The target is a zinc-ribbon domain-containing protein from Oscillospiraceae.

Target sequence: MSILDDVMVNAKAAIDDFGKKATDIADSSVLAISANNIKNEIEKKYTELGRIYYNEVKSGSLDLDDLEDLTGEIDILMEQLHAVQAKRASMRNRKICPKCKNAVPKDSSFCNKCGASLEEESED

Starting minibinder sequence: SMSYNEVLRAAADFLEKNPTEEGLDIVLDFVRENVEEDLLPYAIKIIRNVFKIAMRRYRRRLRRRAQ

Predicted complex (target, then binder):
């Protein structure tokens, strides 16, 4: 397998690091685990970026394409982390419709699934 | 329907085979149709980064064959 094929494999793996569980599951603990896993992968990539740069400079064979590929992978992981964190925040700002049990945004006036009014917070 | 990861993976697979501006437009439309609104900005940025990687990979393959 060539280095060029490894680049696309790594980019696709970075997409998958969001976790097959994260967006398919409405569970904040799963998203927290996914966020930590993504953070750990980013740290591994930072370490690899530094190692590649150091080794290629010392050997006189610096190839900026290797660095740009790795920064692209890191950028994908960063956006996946941001997406997980946005989903976590969104799930914390949800409430349950009393009629259909659908999870709706906390600031909703009506359930977007069944149309029930949600304006009776803590009022008699 | 397709999960967020499945949508992005399908888009990346398409871009690998079609690293062109037209291919990008096709997958961006696909992503806009299939990714929930609150994740869409992140998905678009991811796909643009995948496109850059795919384009650079394609250009490097052309250089090696022309060598």

Every structure and outcome here is a computed prediction, with no measured affinity behind it.

The first design changes arginine 60 to tyrosine, and its engagement with the target likely fades. In the binder's third helix, Arg60 lies against the target's Leu4 and Asp65 and forms a salt bridge with Asp69. Tyrosine keeps only the Leu4 contact, and an aromatic ring may be a poor partner for this acidic patch. The starting design remains the parent.

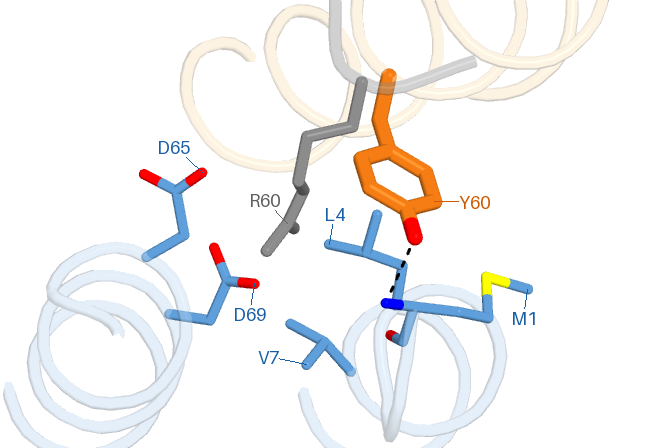
Arginine 60 to tyrosine near the target's Leu4, Asp65 and Asp69, with the old side chain gray, the new one orange and target residues blue. Each close-up shows one of several predicted models, with close polar atoms joined by dashes; the discussion ignores those that don't recur across predictions.

With arginine 60 to valine, the binder is predicted to grip the target worse. Valine also touches Leu4 while giving up the target's aspartates, and the binder's Tyr4 loses contact with the target's Thr23. A small hydrophobic side chain seems no remedy here.

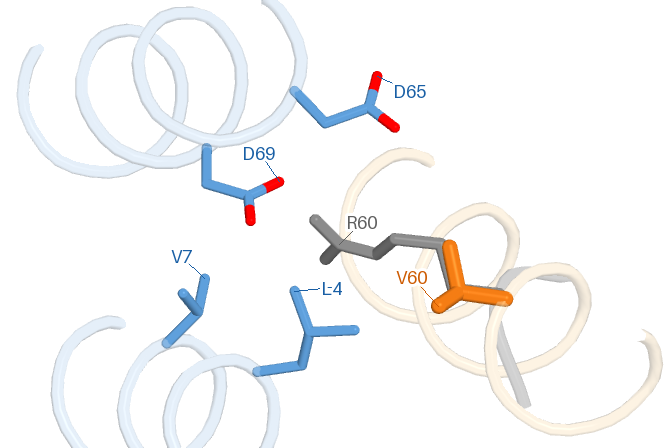
Arginine 60 to valine, with the target's Leu4, Val7, Asp65 and Asp69.

The arginine 9 to glutamine mutant should bind more avidly than the parent. In the first helix, Arg9 pairs with the target's Asp16 but also presses against the positively charged Lys12. Glutamine hydrogen-bonds to Asp16 and the Lys12 backbone, and rests on the target's Ile15. It probably relieves the repulsion while keeping a polar link. This design becomes the parent.

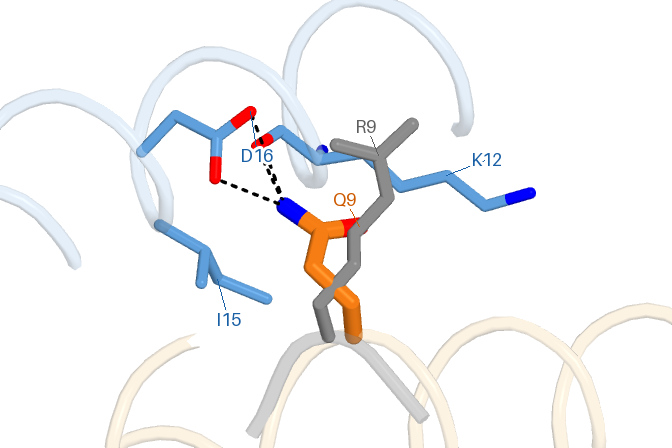
Arginine 9 to glutamine, with the target's Lys12, Ile15 and Asp16.

The leucine 8 to glutamine variant should bind far less tightly than the parent. Leu8, also in the first helix, sits against the target's Ile15, whereas the variant cannot be placed on the target with any confidence. A polar amide may disrupt hydrophobic packing, either at the interface or within the binder.

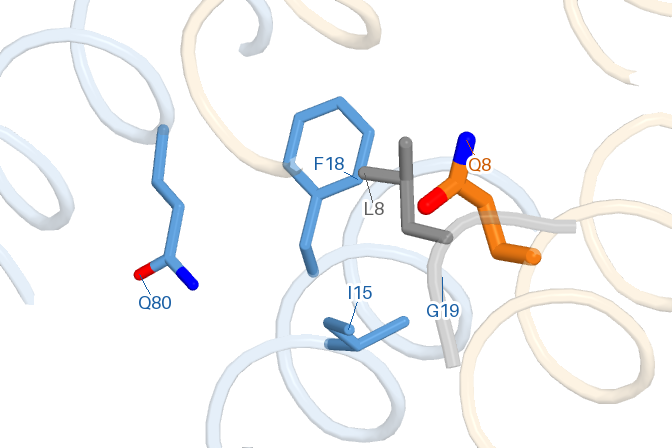
Leucine 8 to glutamine, with the target's Ile15, Phe18, Gly19 and Gln80.

Carrying isoleucine 53 to asparagine, the binder is predicted to be severely impaired in binding. Ile53, in the third helix, covers the target's Val7 and Gly72. Asparagine still touches Gly72 and hydrogen-bonds to its backbone, but Val7 is lost and the binder docks differently. Glycine leaves room on a helix surface, which a nonpolar side chain probably fills better.

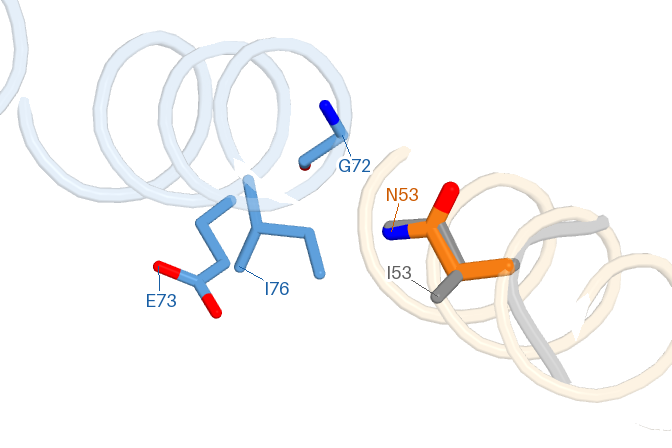
Isoleucine 53 to asparagine near the target's Gly72, Glu73 and Ile76, with the old binder laid onto the new pose.

Changing tyrosine 4 to histidine produces much looser binding in the model. At the start of the first helix, Tyr4 lies on the target's Phe18 and Thr23 and hydrogen-bonds to Gln80. Histidine makes no lasting contact, the binder shifts, and its Glu36 loses a salt bridge to the target's Lys87. Tyrosine's larger ring and far-reaching hydroxyl appear to anchor this end.

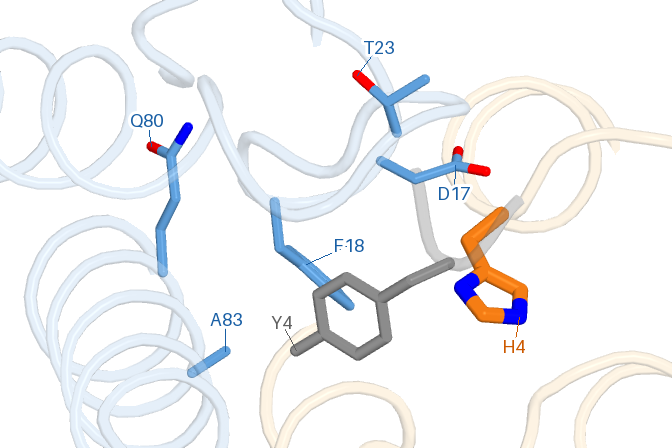
Tyrosine 4 to histidine, with the target's Phe18, Thr23 and Gln80.

The asparagine 5 to arginine variant's engagement with the target likely weakens. In the parent, Asn5 of the first helix touches the target's Phe18. Arginine instead contacts Ile15 and pairs with Asp16, but comes close to Lys12, and the shifted binder loses Gln9's contacts with the target's Lys12 and Ile15. This may recreate the repulsion removed at position 9.

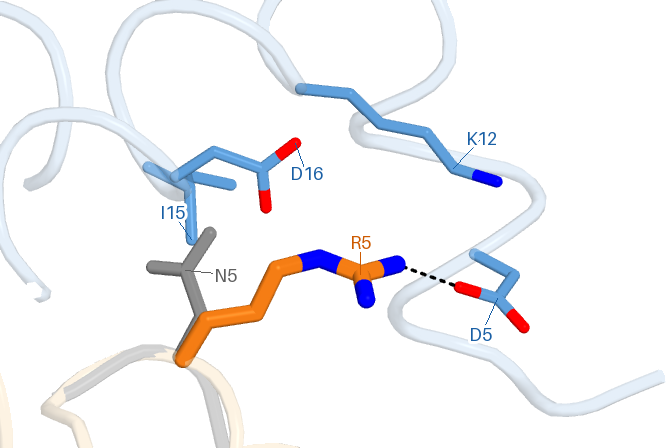
Asparagine 5 to arginine near the target's Lys12, Ile15 and Asp16, with the old binder laid onto the new pose.

With isoleucine 46 to arginine, the binder is expected to grip the target far worse. Ile46, in the third helix, nestles against the target's Ile76, Glu79 and Gln80. With arginine, no reliable binding arrangement emerges. Although Glu79 is acidic, the site probably needs compact nonpolar packing and cannot accommodate a long, charged side chain.

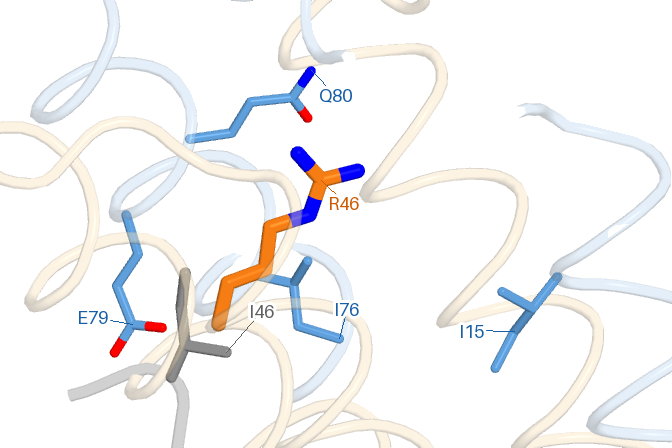
Isoleucine 46 to arginine, with the target's Ile15, Ile76, Glu79 and Gln80.

The valine 50 to methionine mutant should bind less avidly than the parent. One turn further along the helix, Val50 only grazes the target's Met8, Ile15 and Ile76. Methionine makes fuller contact with Leu4, Met8 and Ile76, but the binder shifts and its Leu8 and Gln9 leave the target's Ile15. The extra length may cost more elsewhere than it gains locally.

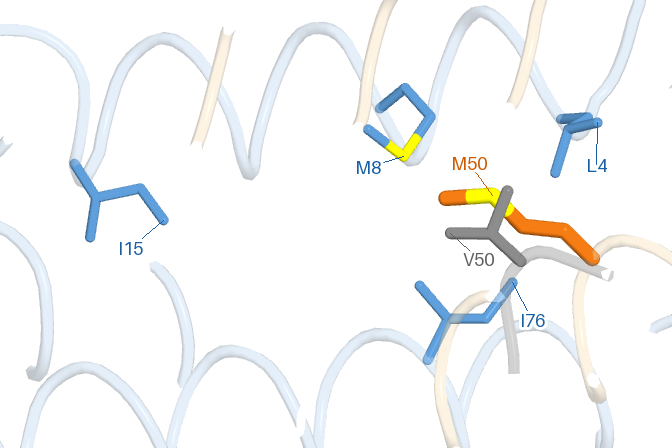
Valine 50 to methionine, with the target's Leu4, Met8, Ile15 and Ile76.

The aspartate 38 to leucine variant should bind more tightly than the parent. Near the start of the third helix, Asp38 scarcely reaches the target's Ser90. Leucine settles against Ala86, Lys87 and Ser90, plausibly covering the alanine and the lysine's hydrocarbon stem. The binder also shifts: Gln9 now hydrogen-bonds to the target's Ser2 and Asn5 to the target's Ala13 backbone, while Leu8 leaves the target's Ile15. The gain may therefore not be wholly local. This design becomes the parent, retaining Gln9.

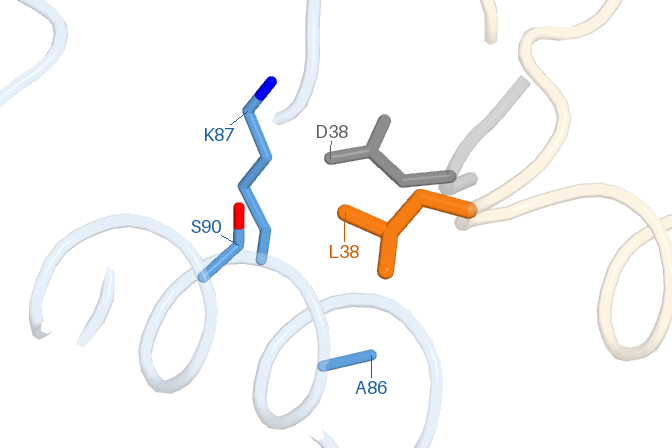
Aspartate 38 to leucine, with the target's Ala86, Lys87 and Ser90.

Carrying isoleucine 53 to arginine, the binder is expected to be greatly impaired in binding. In this parent, Ile53 lies on the target's Ile3, Gly72 and Glu73. Arginine trades that packing for a salt bridge to Glu73, and the binder shifts, breaking hydrogen bonds made by its Tyr4, Asn5 and Gln9. As with asparagine, a polar bond seems poor compensation for a close nonpolar fit.

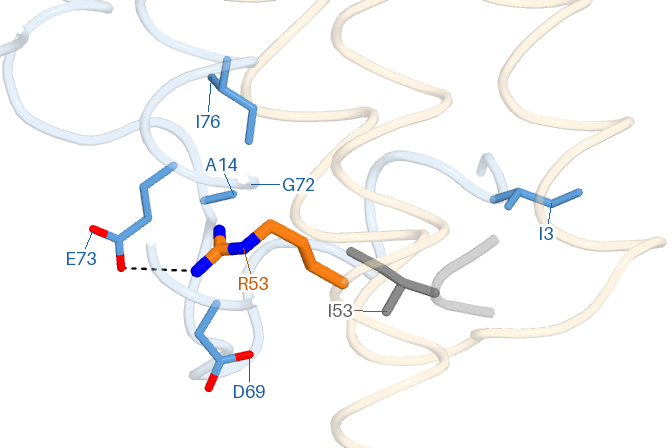
Isoleucine 53 to arginine, with the target's Ile3, Gly72, Glu73 and Ile76.

Changing arginine 60 to histidine produces about equivalent predicted binding, and the parent stays. Arg60 now forms salt bridges with the target's Asp65 and Asp69. Histidine holds neither, though the binder's Arg56 picks up contacts with those residues and may compensate. Lost salt bridges alone may thus not explain the tyrosine and valine results, which could reflect hydrophobicity or the earlier parent.

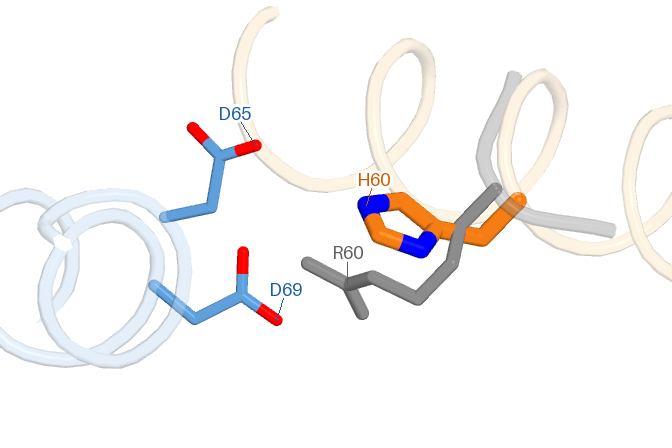
Arginine 60 to histidine, with the target's Asp65 and Asp69.

The leucine 38 to phenylalanine variant's engagement with the target likely fades. Phenylalanine touches the same target residues, Ala86, Lys87 and Ser90, but the salt bridge from the binder's Glu36 to Lys87 disappears. The bulkier ring may disturb that pairing, so leucine is kept.

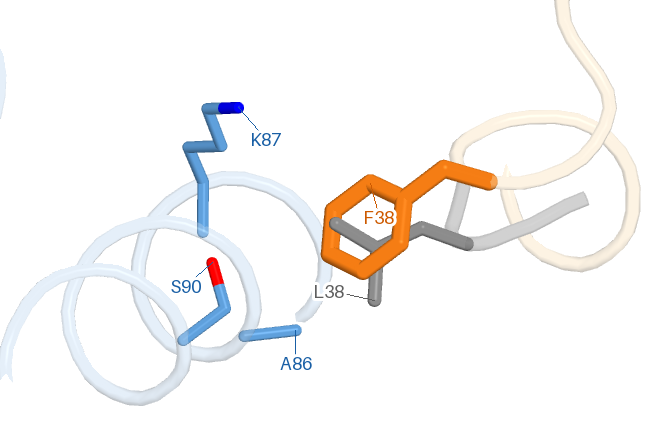
Leucine 38 to phenylalanine, with the target's Ala86, Lys87 and Ser90.

With arginine 60 to lysine, the binder is predicted to grip the target about the same, and arginine is retained. Despite its charge, lysine forms no stable link to the target's Asp65 or Asp69, while the binder's Arg56 again gains a hydrogen bond to the Asp65 backbone. In this parent, the salt bridges from position 60 appear dispensable.

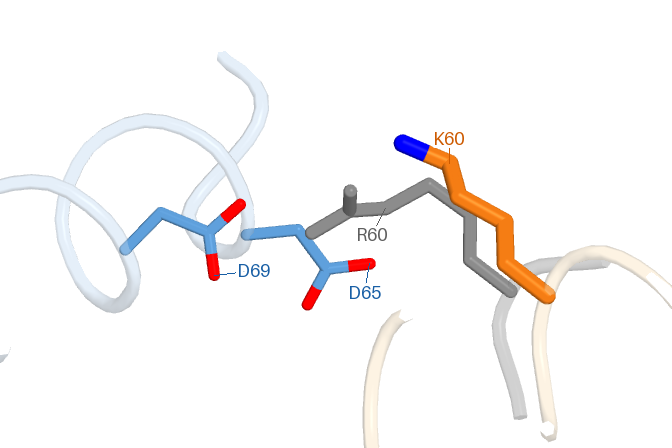
Arginine 60 to lysine, with the target's Asp65 and Asp69.

The isoleucine 53 to valine mutant should bind less avidly than the parent. Valine keeps the target's Ile3 and Gly72 but no longer reaches Glu73. The penalty is milder than for asparagine or arginine, suggesting that nonpolar character matters most and that isoleucine's extra carbon completes the fit.

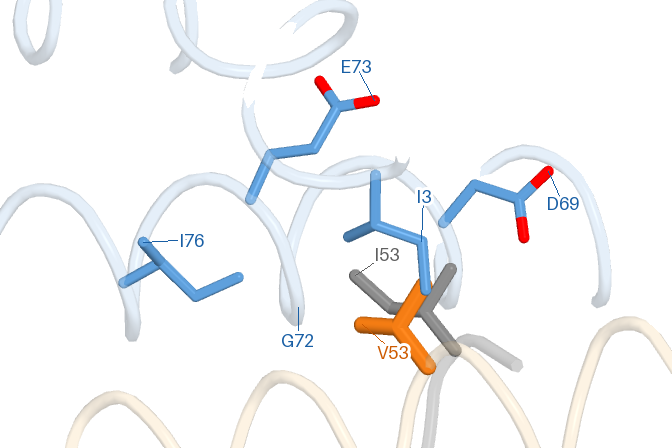
Isoleucine 53 to valine, with the target's Ile3, Gly72, Glu73 and Ile76.

The arginine 56 to glutamate variant should bind less tightly than the parent. From the third helix, Arg56 forms salt bridges with the target's Glu68 and Asp69 and hydrogen-bonds to the Glu68 backbone. Glutamate gives these up and places a negative charge beside Glu68, so lost attraction and new repulsion probably both contribute.

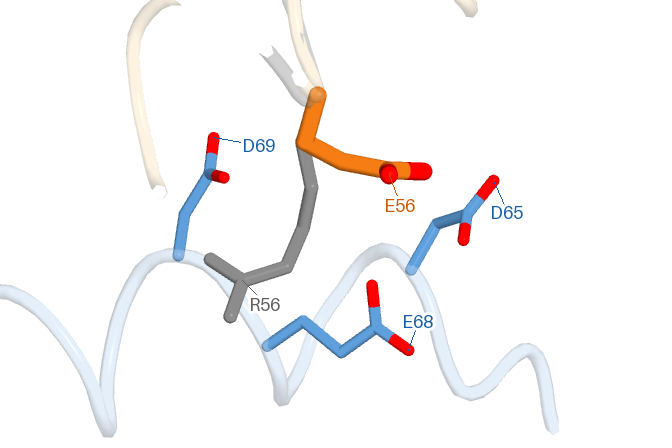
Arginine 56 to glutamate, with the target's Asp65, Glu68 and Asp69.

Carrying glutamate 6 to proline, the binder is predicted to be impaired in binding. Glu6 only brushes the target's Lys20, whereas proline contacts Phe18 in a different docking arrangement. Proline lacks a backbone amide hydrogen and may distort the first helix, though the contacts do not establish the cause.

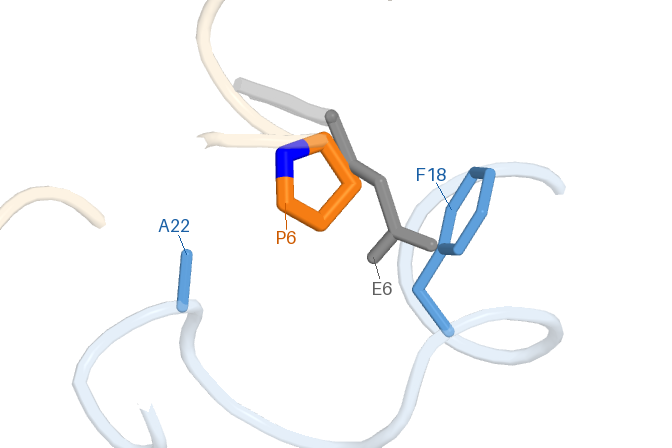
Glutamate 6 to proline near the target's Phe18 and Ala22, with the old binder laid onto the new pose.

Changing arginine 57 to glutamine produces roughly equivalent binding in the model, and the parent stays. Arg57, in the third helix, makes only glancing contact with the target's Ile3, Asp6 and Glu73, while glutamine rests on Ile3. The positive charge seems to contribute little here.

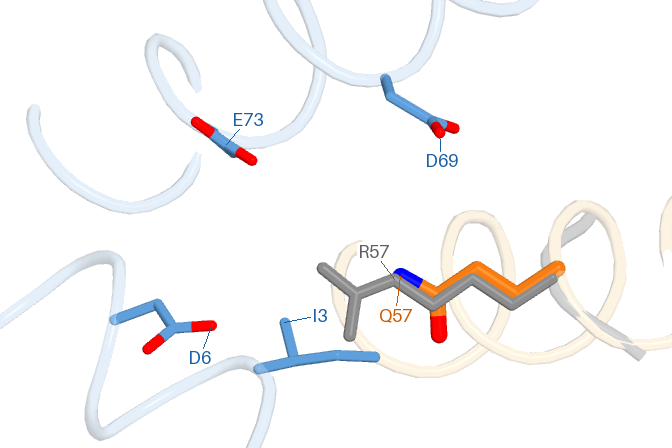
Arginine 57 to glutamine, with the target's Ile3, Asp6, Asp69 and Glu73.

The best design combines arginine 9 to glutamine with aspartate 38 to leucine. Its interface is modelled with confidence, and it is predicted to bind far better than the starting design.

Final sequence: SMSYNEVLQAAADFLEKNPTEEGLDIVLDFVRENVEELLLPYAIKIIRNVFKIAMRRYRRRLRRRAQ

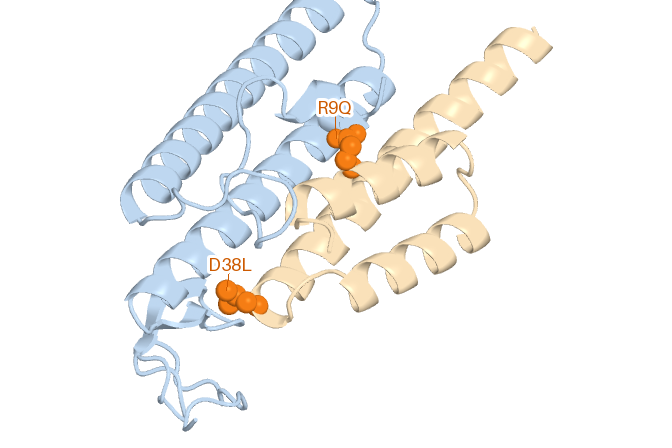
The final complex, with the target pale blue, the binder pale orange and the substituted side chains Gln9 and Leu38 as orange spheres.

For this target, the predictions favor a binder whose third helix presents well-sized nonpolar side chains: Leu38 against the target's Ala86, Lys87 and Ser90, Ile46 against Glu79 and Gln80, Val50 against Ile3 and Leu4, and Ile53 over Gly72. Further along, they favor Arg56 facing the target's Glu68 and Asp69. Binder position 57 tolerates glutamine, and position 60 tolerates histidine or lysine, although tyrosine and valine fare worse there in the starting design.

On the binder's first helix, the predictions favor Tyr4 reaching the target's Gln80, neutral amides at positions 5 and 9, and leucine at 8, even though its contact with the target's Ile15 is absent from the final model. They disfavor arginine near the target's Lys12, polar or charged replacements at binder positions 8, 46 and 53, extra bulk at 38 or 50, a negative charge at 56, and proline at 6.